A nanobody against Na(+)-NQR subunit B, mutation by mutation

The target is subunit B of the Na(+)-translocating NADH-quinone reductase, a bacterial respiratory enzyme that pumps sodium; the chain used here may be one domain of it.

Target sequence: MGIDFTNLQHHQPIQKVVIHSLDMALYQVSVVINNIEYYVKDPRGEILKAISPLHIQKLFDDIAYHAMVLRHSSAYDEMCGQPTRQQDNTLEVPYGKNGYY

The binder is a nanobody, a single antibody domain that reaches its target mainly through three loops, CDR1 to CDR3.

Starting sequence: QVQLVESGGGLVQAGGSLRLSCAASGFTFDVWRMEWYRQAPGKEREGSVARSSPGHGTRYADSVKGRFTISRDNAKNTVYLQMNSLKPEDTAVYYCNVLVFTRGSLVEEYWGQGTQVTVSA

Co-folded model of the target and the binder:
């Protein structure tokens, strides 16, 4: 599921902004709207990427959301041997200006 | 390639006015937030002094609110900063800034080279 960044202003306040940590120091971002998660796309329909979570945070400065979190695969889940988590071994921690703005 | 070029700086007496311009190219101008920053000599760069966010309006730092007005002309791909009631403490190099997706959908931040504003007592 994907959503164009320029359309996010029509869905405020966003339930959650999720920063995805990928390999090779790349980040993607998704938003949760009405309990559905959408990856954020550029105007050409390609999934947005950033080299820093700070760039994603700055990008969302004008957009209202209830939470912003960083999500990536968790070494903890591998240590615990939990094969039945969601699609992958997901860990979310609060990021940035955290919470209510 | 994204390019931001500031102009309109100069020397002005306290109480005077200047209008700065930032000509932009290399991206879809009318959908992206544009900001003005400034850096006084020998000091760290201040946070954004003026912001124009399409669909979200404008914002100003407390130190310039009521005196500065940001505006944009989408036909010319240009953002302006109207600076009125200038004070000596407004003396700084003023920089235009944008955070935008360019090639490969990568989010990148771009700065102009700056334009000097000097306000004499």
């Amino acid at each position: 599921m994907g959503i164009d960044f320029t359309n996010l202003q029509h869905h405020q306040p966003i339930q959650k902004v999720v920063i995805h940590s990928l390999d090779m120091a790349l980040y993607q971002v998704s938003v949760v709207i009405n309990n559905i998660e959408y990856y954020v796309k550029d105007p050409r329909g390609e999934i947005l990427k950033a080299i820093s979570p700070l760039h994603i945070q700055k990008l969302f400065d004008d957009i209202a959301y209830h939470a912003m979190v960083l999500r990536h695969s968790s070494a903890y889940d591998e240590m615990c041997g939990q094969p039945t988590r969601q699609q992958d071994n997901t860990l979310e921690v609060p990021y940035g200006k955290n919470g209510y703005y | 390639q994204v390019q931001l070029v500031e102009s309109g700086g100069g020397l002005v007496q306290a109480g005077g006015s200047l209008r700065l311009s930032c000509a932009a190219s290399g991206f879809t101008f009318d959908v992206w937030r544009m900001e003005w920053y400034r850096q006084a000599p020998g000091k760290e760069r201040e946070g954004s002094v003026a912001r124009s966010s399409p669909g979200h309006g404008t914002r100003y730092a407390d130190s310039v609110k009521g005196r500065f007005t940001i505006s944009r002309d989408n036909a010319k791909n240009t953002v302006y900063l109207q600076m009125n009631s200038l004070k000596p403490e407004d003396t700084a190099v003023y920089y235009c800034n944008v955070l935008v997706f360019t090639r490969g959908s990568l989010v990148e931040e771009y700065w102009g080279q700056g334009t000097q504003v000097t306000v004499s007592a």

Residues are numbered sequentially along each chain shown, not by an antibody scheme. Everything said here about structure and binding comes from computation, not from measurement.

In the starting model, CDR3 lies along the target's 46–50 loop. Binder S105 and V107 pair backbone to backbone with target K49, while L99 and F101 reach greasy ground around target F5, L48 and L59. Target K58 is ringed by binder E35, Y37, N97 and E109. On the other side, binder R33, R51, S53 and H56 hold the acidic pair D61 and D62. Each mutant below is compared with the best design so far, the template, and replaces it only if predicted to bind better.

Mutant 1 carries S105D. In the template, S105 packs against target E46 and pairs through its backbone with K49. The mutation is predicted to diminish binding, so the template stays. D105 keeps the backbone pairing but loses the E46 contact. A likely reason is charge: an acid now sits near an acidic target residue.

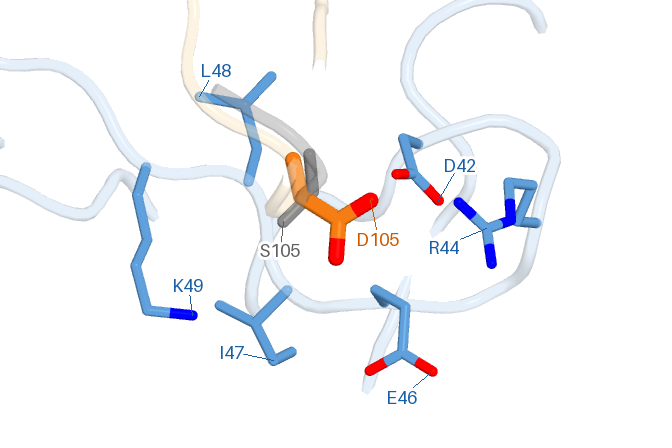
Close-up of S105D, with target residues D42, E46, L48 and K49 among those drawn. Throughout, dashed lines are the polar contacts of just the one model drawn; some don't hold up in repeat predictions, and the text doesn't count them.

Mutant 2 combines G104L and V107K. G104 gives a backbone H-bond to target K49; V107 packs on L48 and A50 and pairs with K49 through its backbone. The modelled interface deteriorates, and the template is kept. Neither new residue can be placed with confidence. K107 would put a positive charge beside K49 in a greasy spot, a plausible cause, though the pair cannot be separated.

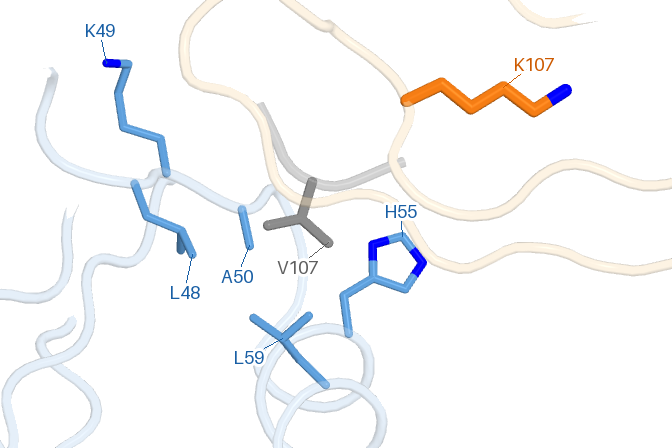
Close-up of V107K, laid onto the earlier design's pose, with target residues L48, K49, A50, H55 and L59.

Mutant 3 carries R51H. R51 forms salt bridges with target D61 and D62. Predicted binding holds level, and the template is unchanged. H51 keeps an H-bond to D62 only, and R33 no longer packs on K58. Perhaps the loss is tolerated because R33 still offers D62 a positive charge.

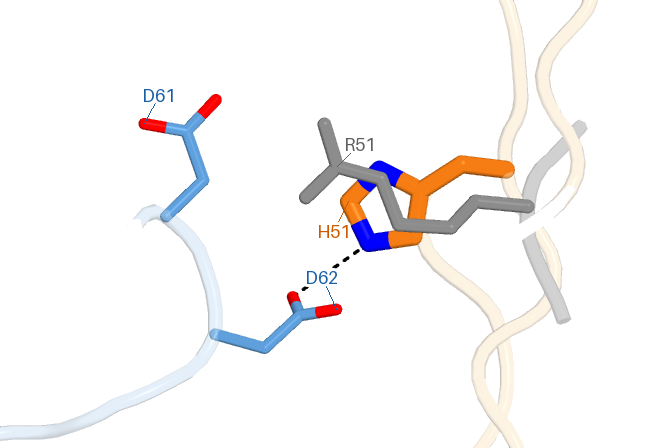
Close-up of R51H, with target residues D61 and D62.

Mutant 4 carries P54Q. P54 lies at the rim, just grazing target Q9. The mutation makes no real difference to predicted binding; the template remains. Q54 finds no lasting partner. Elsewhere S105 gains packing on L48 and E109 on K58, while L99 loses H55. The position probably sits too far out to matter much.

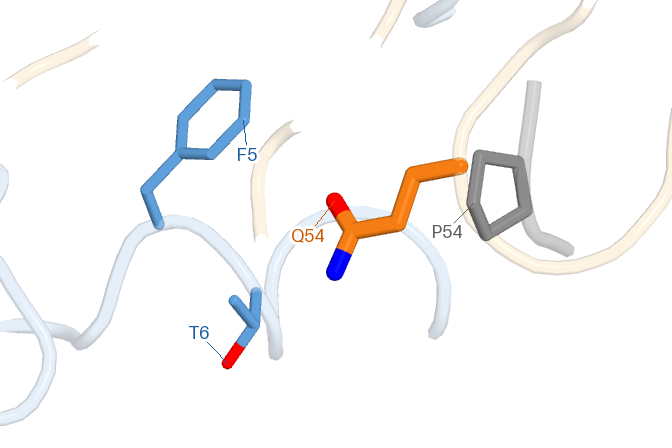
Close-up of P54Q, with target residues F5 and T6.

Mutant 5 combines S53A, T102S and R103S. S53 H-bonds to target D62, T102 gives a backbone H-bond to R44, and R103 only brushes R44. The computed result is a tie, and the template carries on. A53 loses its H-bond, S102 keeps the backbone one, and S103 stays marginal. D62 still has other binder partners, which may cover for S53.

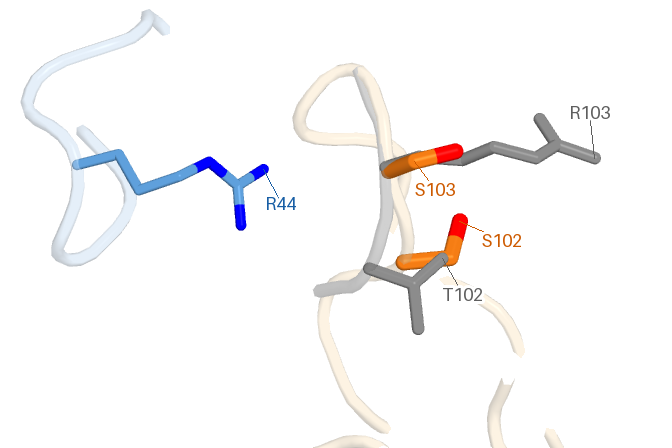
Close-up of T102S and R103S, with target residue R44.

Mutant 6 combines G104I and L106Q. G104 supplies its backbone H-bond to target K49, and L106 packs on K49 and A50. Together they are predicted to diminish binding, so neither is carried forward. I104 keeps the H-bond, but Q106 has only slight contact with K49 and I51. S105 also leaves E46, and L99 leaves H55. Swapping a greasy side chain for a polar one at 106 may contribute.

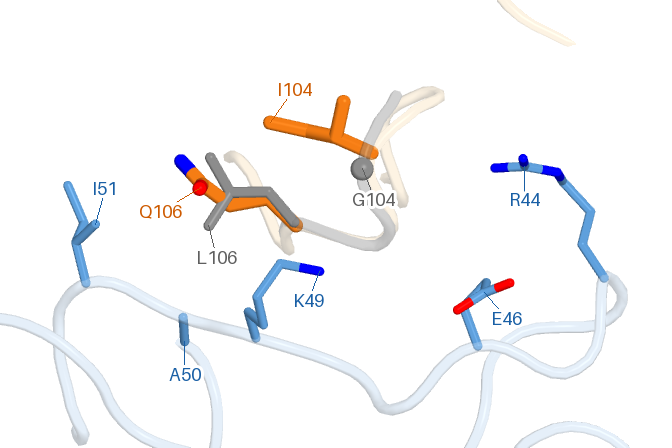
Close-up of G104I and L106Q, with target residues R44, E46, K49, A50 and I51.

Mutant 7 carries G55R. G55 has only a glancing contact with target Q9. Predicted binding stays about where it was, and the template is retained. R55 does H-bond to Q9 and pack on it, while V107 loses L48. A new contact with an uncharged residue at the edge apparently buys little.

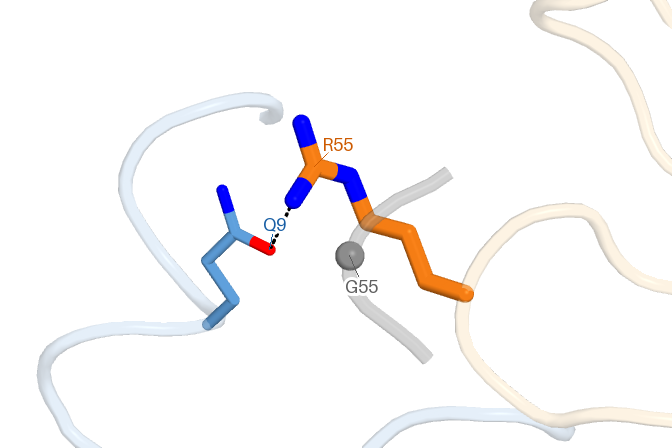
Close-up of G55R, with target residue Q9.

Mutant 8 combines D30I, R103P and V107I. D30 has no lasting target contact, R103 only grazes R44, and V107 packs on L48 and A50 while pairing with K49. The modelled interface improves, and this mutant becomes the template. I107 keeps the pairing and packs on L48, K49, A50, H55 and L59; I30 and P103 add nothing clear. The larger greasy side chain at 107 is the likeliest contributor, though the three mutations were never separated.

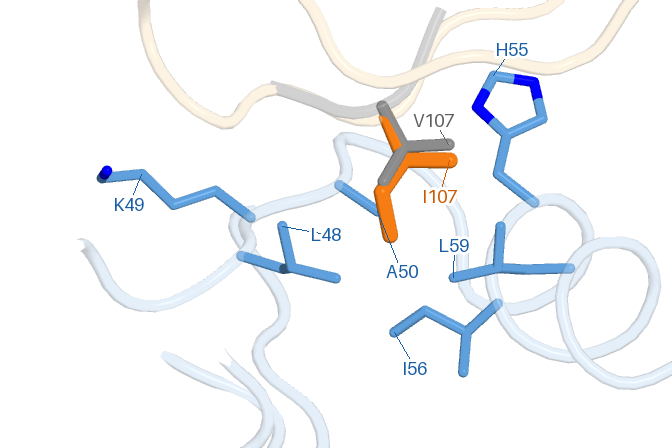
Close-up of V107I, with target residues L48, K49, A50, H55, I56 and L59.

Mutant 9 combines S53I, S105N and E109D. In the new template, S53 H-bonds to target D62, E109 forms a salt bridge with K58, and S105 H-bonds to D42, packs on E46 and L48, and pairs with K49. The predicted interface deteriorates sharply; the template stands. The model places none of the three new residues reliably, so the contacts cannot say which mutation does the harm.

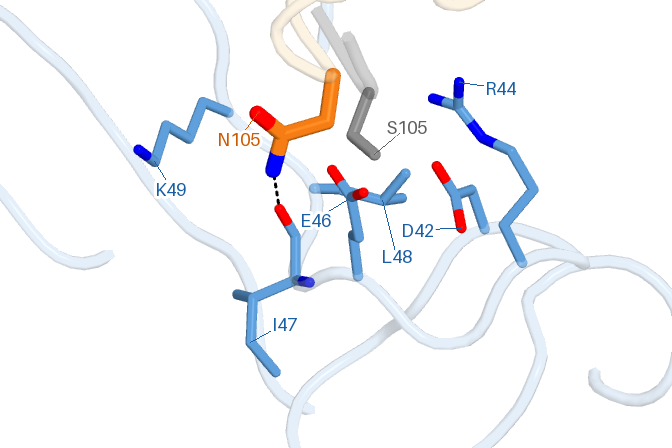
Close-up of S105N, with target residues D42, E46, L48 and K49 among those drawn.

Mutant 10 combines L99V, F101D and S105L. L99 packs on target H55, K58 and L59; F101 on F5, D42, P43 and L48; S105 has the contacts just described. Binding is predicted to fall steeply, and the template is untouched. Again no new residue has a dependable position. D101 would place a negative charge among greasy residues and near D42, a probable part of the trouble.

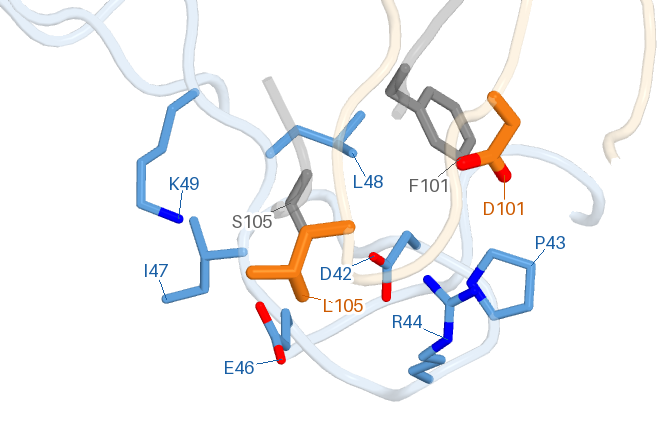
Close-up of F101D and S105L, laid onto the earlier design's pose, with target residues D42, P43, E46, L48 and K49 among those drawn.

Mutant 11 combines S53L, L99F and E109L. S53 H-bonds to target D62, L99 packs on H55, K58 and L59, and E109 salt-bridges K58. The modelled interface is far worse, so the template holds. L53 scarcely meets D62, F99 loses H55, and L109 merely packs on K58. With E109's negative charge gone, binder R33 lies uncomfortably near K58, like charge to like charge, which may explain part of the loss.

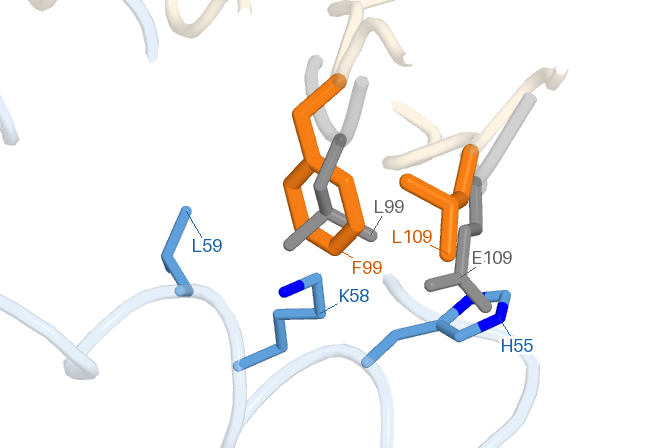
Close-up of L99F and E109L, with target residues H55, K58 and L59.

Mutant 12 combines T28N and S105G. T28 has no lasting target contact; S105 touches D42, E46 and L48 and pairs with K49. The pair is predicted to boost binding, and both mutations enter the template. N28 still touches nothing, and G105 keeps only the backbone pairing. Fewer contacts do not explain a gain; possibly the backbone pairing matters more here than the side chain.

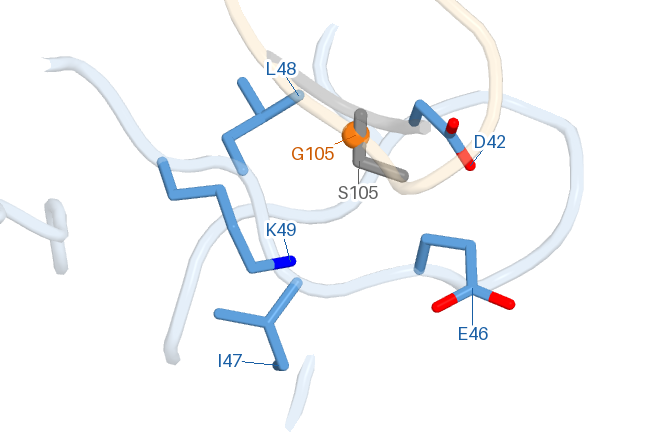
Close-up of S105G, with target residues D42, E46, I47, L48 and K49.

Mutant 13 combines L99S, G105T and I107Y. L99 packs on target H55, K58 and L59; G105 pairs with K49; I107 packs on L48, K49, A50 and L59 and also pairs with K49. Predicted binding drops heavily, leaving the template in place. S99 hardly meets K58 and T105 loses its pairing, though Y107 keeps its own and much of its packing. F101 also lets go of F5, P43 and L59. The small, polar S99 probably leaves greasy ground uncovered.

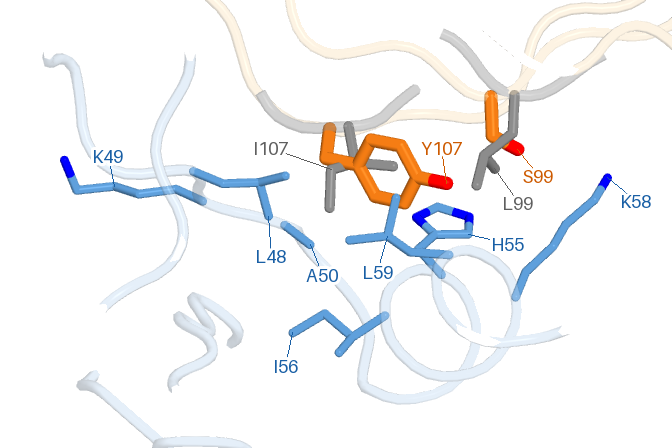
Close-up of L99S and I107Y, with target residues L48, K49, A50, H55, K58 and L59 among those drawn.

Mutant 14 combines L99G, F101Y and L106Q. L99 packs on target H55, K58 and L59, F101 on F5, D42, P43, L48 and L59, and L106 on K49 and A50. The computed interface suffers badly, and the template survives. None of the replacements settles into a trustworthy position. All three trade away greasy character, a reasonable but unseparated explanation.

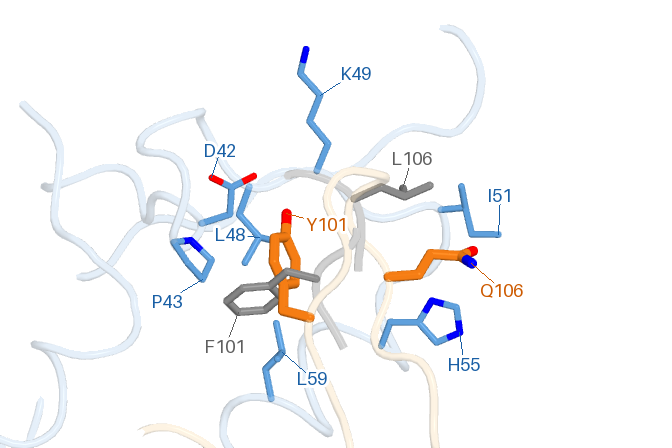
Close-up of F101Y and L106Q, with target residues D42, P43, L48, K49 and L59 among those drawn.

Mutant 15 combines N97Q and L99Y. N97 H-bonds to target K58, and L99 packs on H55, K58 and L59. Binding is predicted to be much weaker; the template remains. Q97 makes no lasting contact and Y99 loses L59. E35 and Y37 also release K58, so the likely cost is that this lysine loses several polar partners at once.

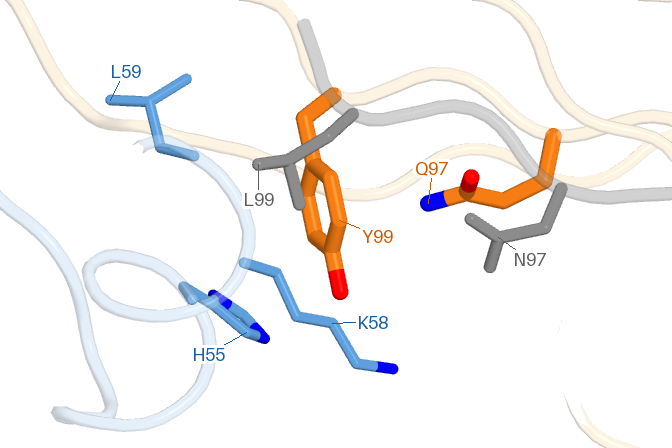
Close-up of N97Q and L99Y, with target residues H55, K58 and L59.

Mutant 16 combines L99F, G104R and L106G. L99 packs on target H55, K58 and L59, G104 gives K49 a backbone H-bond, and L106 packs on K49 and A50. The modelled interface deteriorates greatly, and the template is kept. F99 retains all three contacts, but R104 and G106 have little hold on K49. That weakened grip is a likely factor.

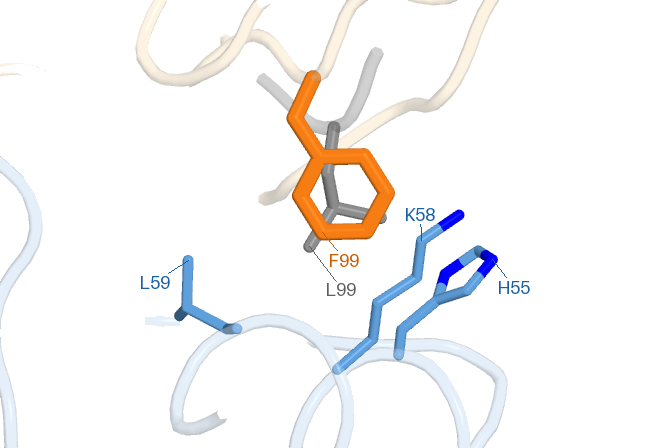
Close-up of L99F, with target residues H55, K58 and L59.

Mutant 17 combines R51N and G105M. R51 salt-bridges target D61 and D62, and G105 pairs with K49. Together they are predicted to diminish binding, so the template persists. N51 and M105 both lack lasting contacts, although R33 picks up a salt bridge with D61. The lost pairing at 105 may weigh more, since R51H alone was tolerated, but this pair leaves the question open.

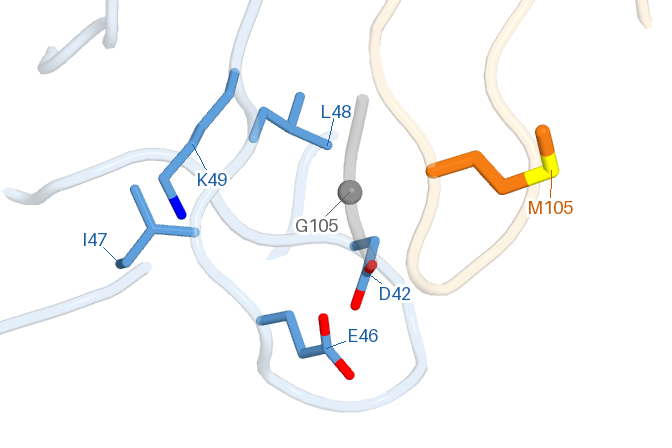
Close-up of G105M, with target residues D42, E46, I47, L48 and K49.

Mutant 18 carries F101I. F101 packs on target F5, D42, P43, L48 and L59. The mutation is predicted to improve binding, and it joins the template. I101 keeps F5, L48 and L59 but gives up D42 and P43. As a single mutation, it takes the credit. Isoleucine is still greasy, so the contacts that remain are the ones that suit it; the aromatic ring seems unnecessary.

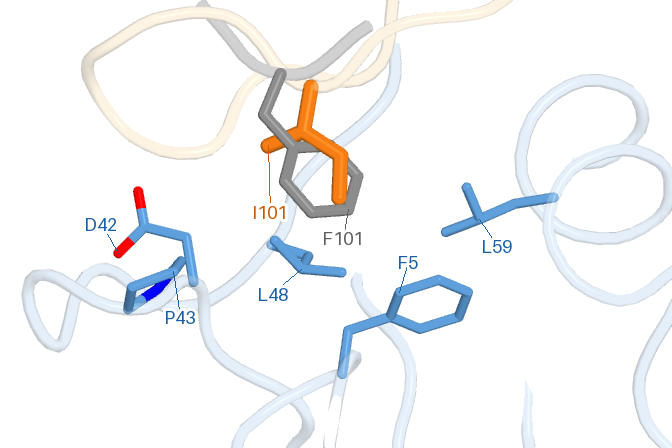
Close-up of F101I, with target residues F5, D42, P43, L48 and L59.

This last template is the best design overall, with a predicted interface far better than the starting one.

Final sequence: QVQLVESGGGLVQAGGSLRLSCAASGFNFIVWRMEWYRQAPGKEREGSVARSSPGHGTRYADSVKGRFTISRDNAKNTVYLQMNSLKPEDTAVYYCNVLVITPGGLIEEYWGQGTQVTVSA

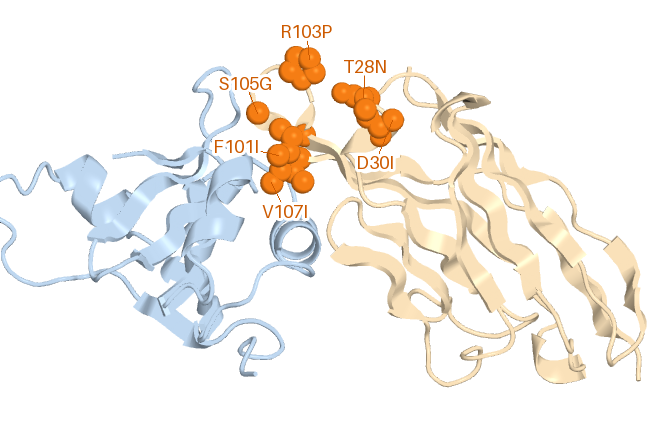
The whole final complex, target pale blue and binder pale orange, with the side chains that differ from the start as orange spheres.

What does this target want from a binder? The predictions favor a greasy CDR3 core. Position 101 does best with isoleucine, while aspartate and tyrosine appear only in failing combinations. Leucine at 99 outlasts valine, phenylalanine, serine, glycine and tyrosine, though never in a single-mutation test. Isoleucine at 107 and leucine at 106 also look favorable, with the same caution.

Along target K49, backbone pairing from 105 and 107 is worth protecting. Glycine suits 105 in the best design; aspartate there is predicted to hurt by itself, and larger side chains fare poorly in company. Glycine at 104 also looks best left alone.

Around target K58, the favored partners are acids at 35 and 109, with Y37 and N97 adding H-bonds. Facing D61 and D62, positive R33 and R51 and polar S53 and H56 fit the chemistry, but R51H and a set including S53A change little, so this side seems more forgiving. Rim positions 54 and 55 offer little. The main things to avoid are acids near E46 and D42, positive charge beside K49, and polar side chains in the greasy core.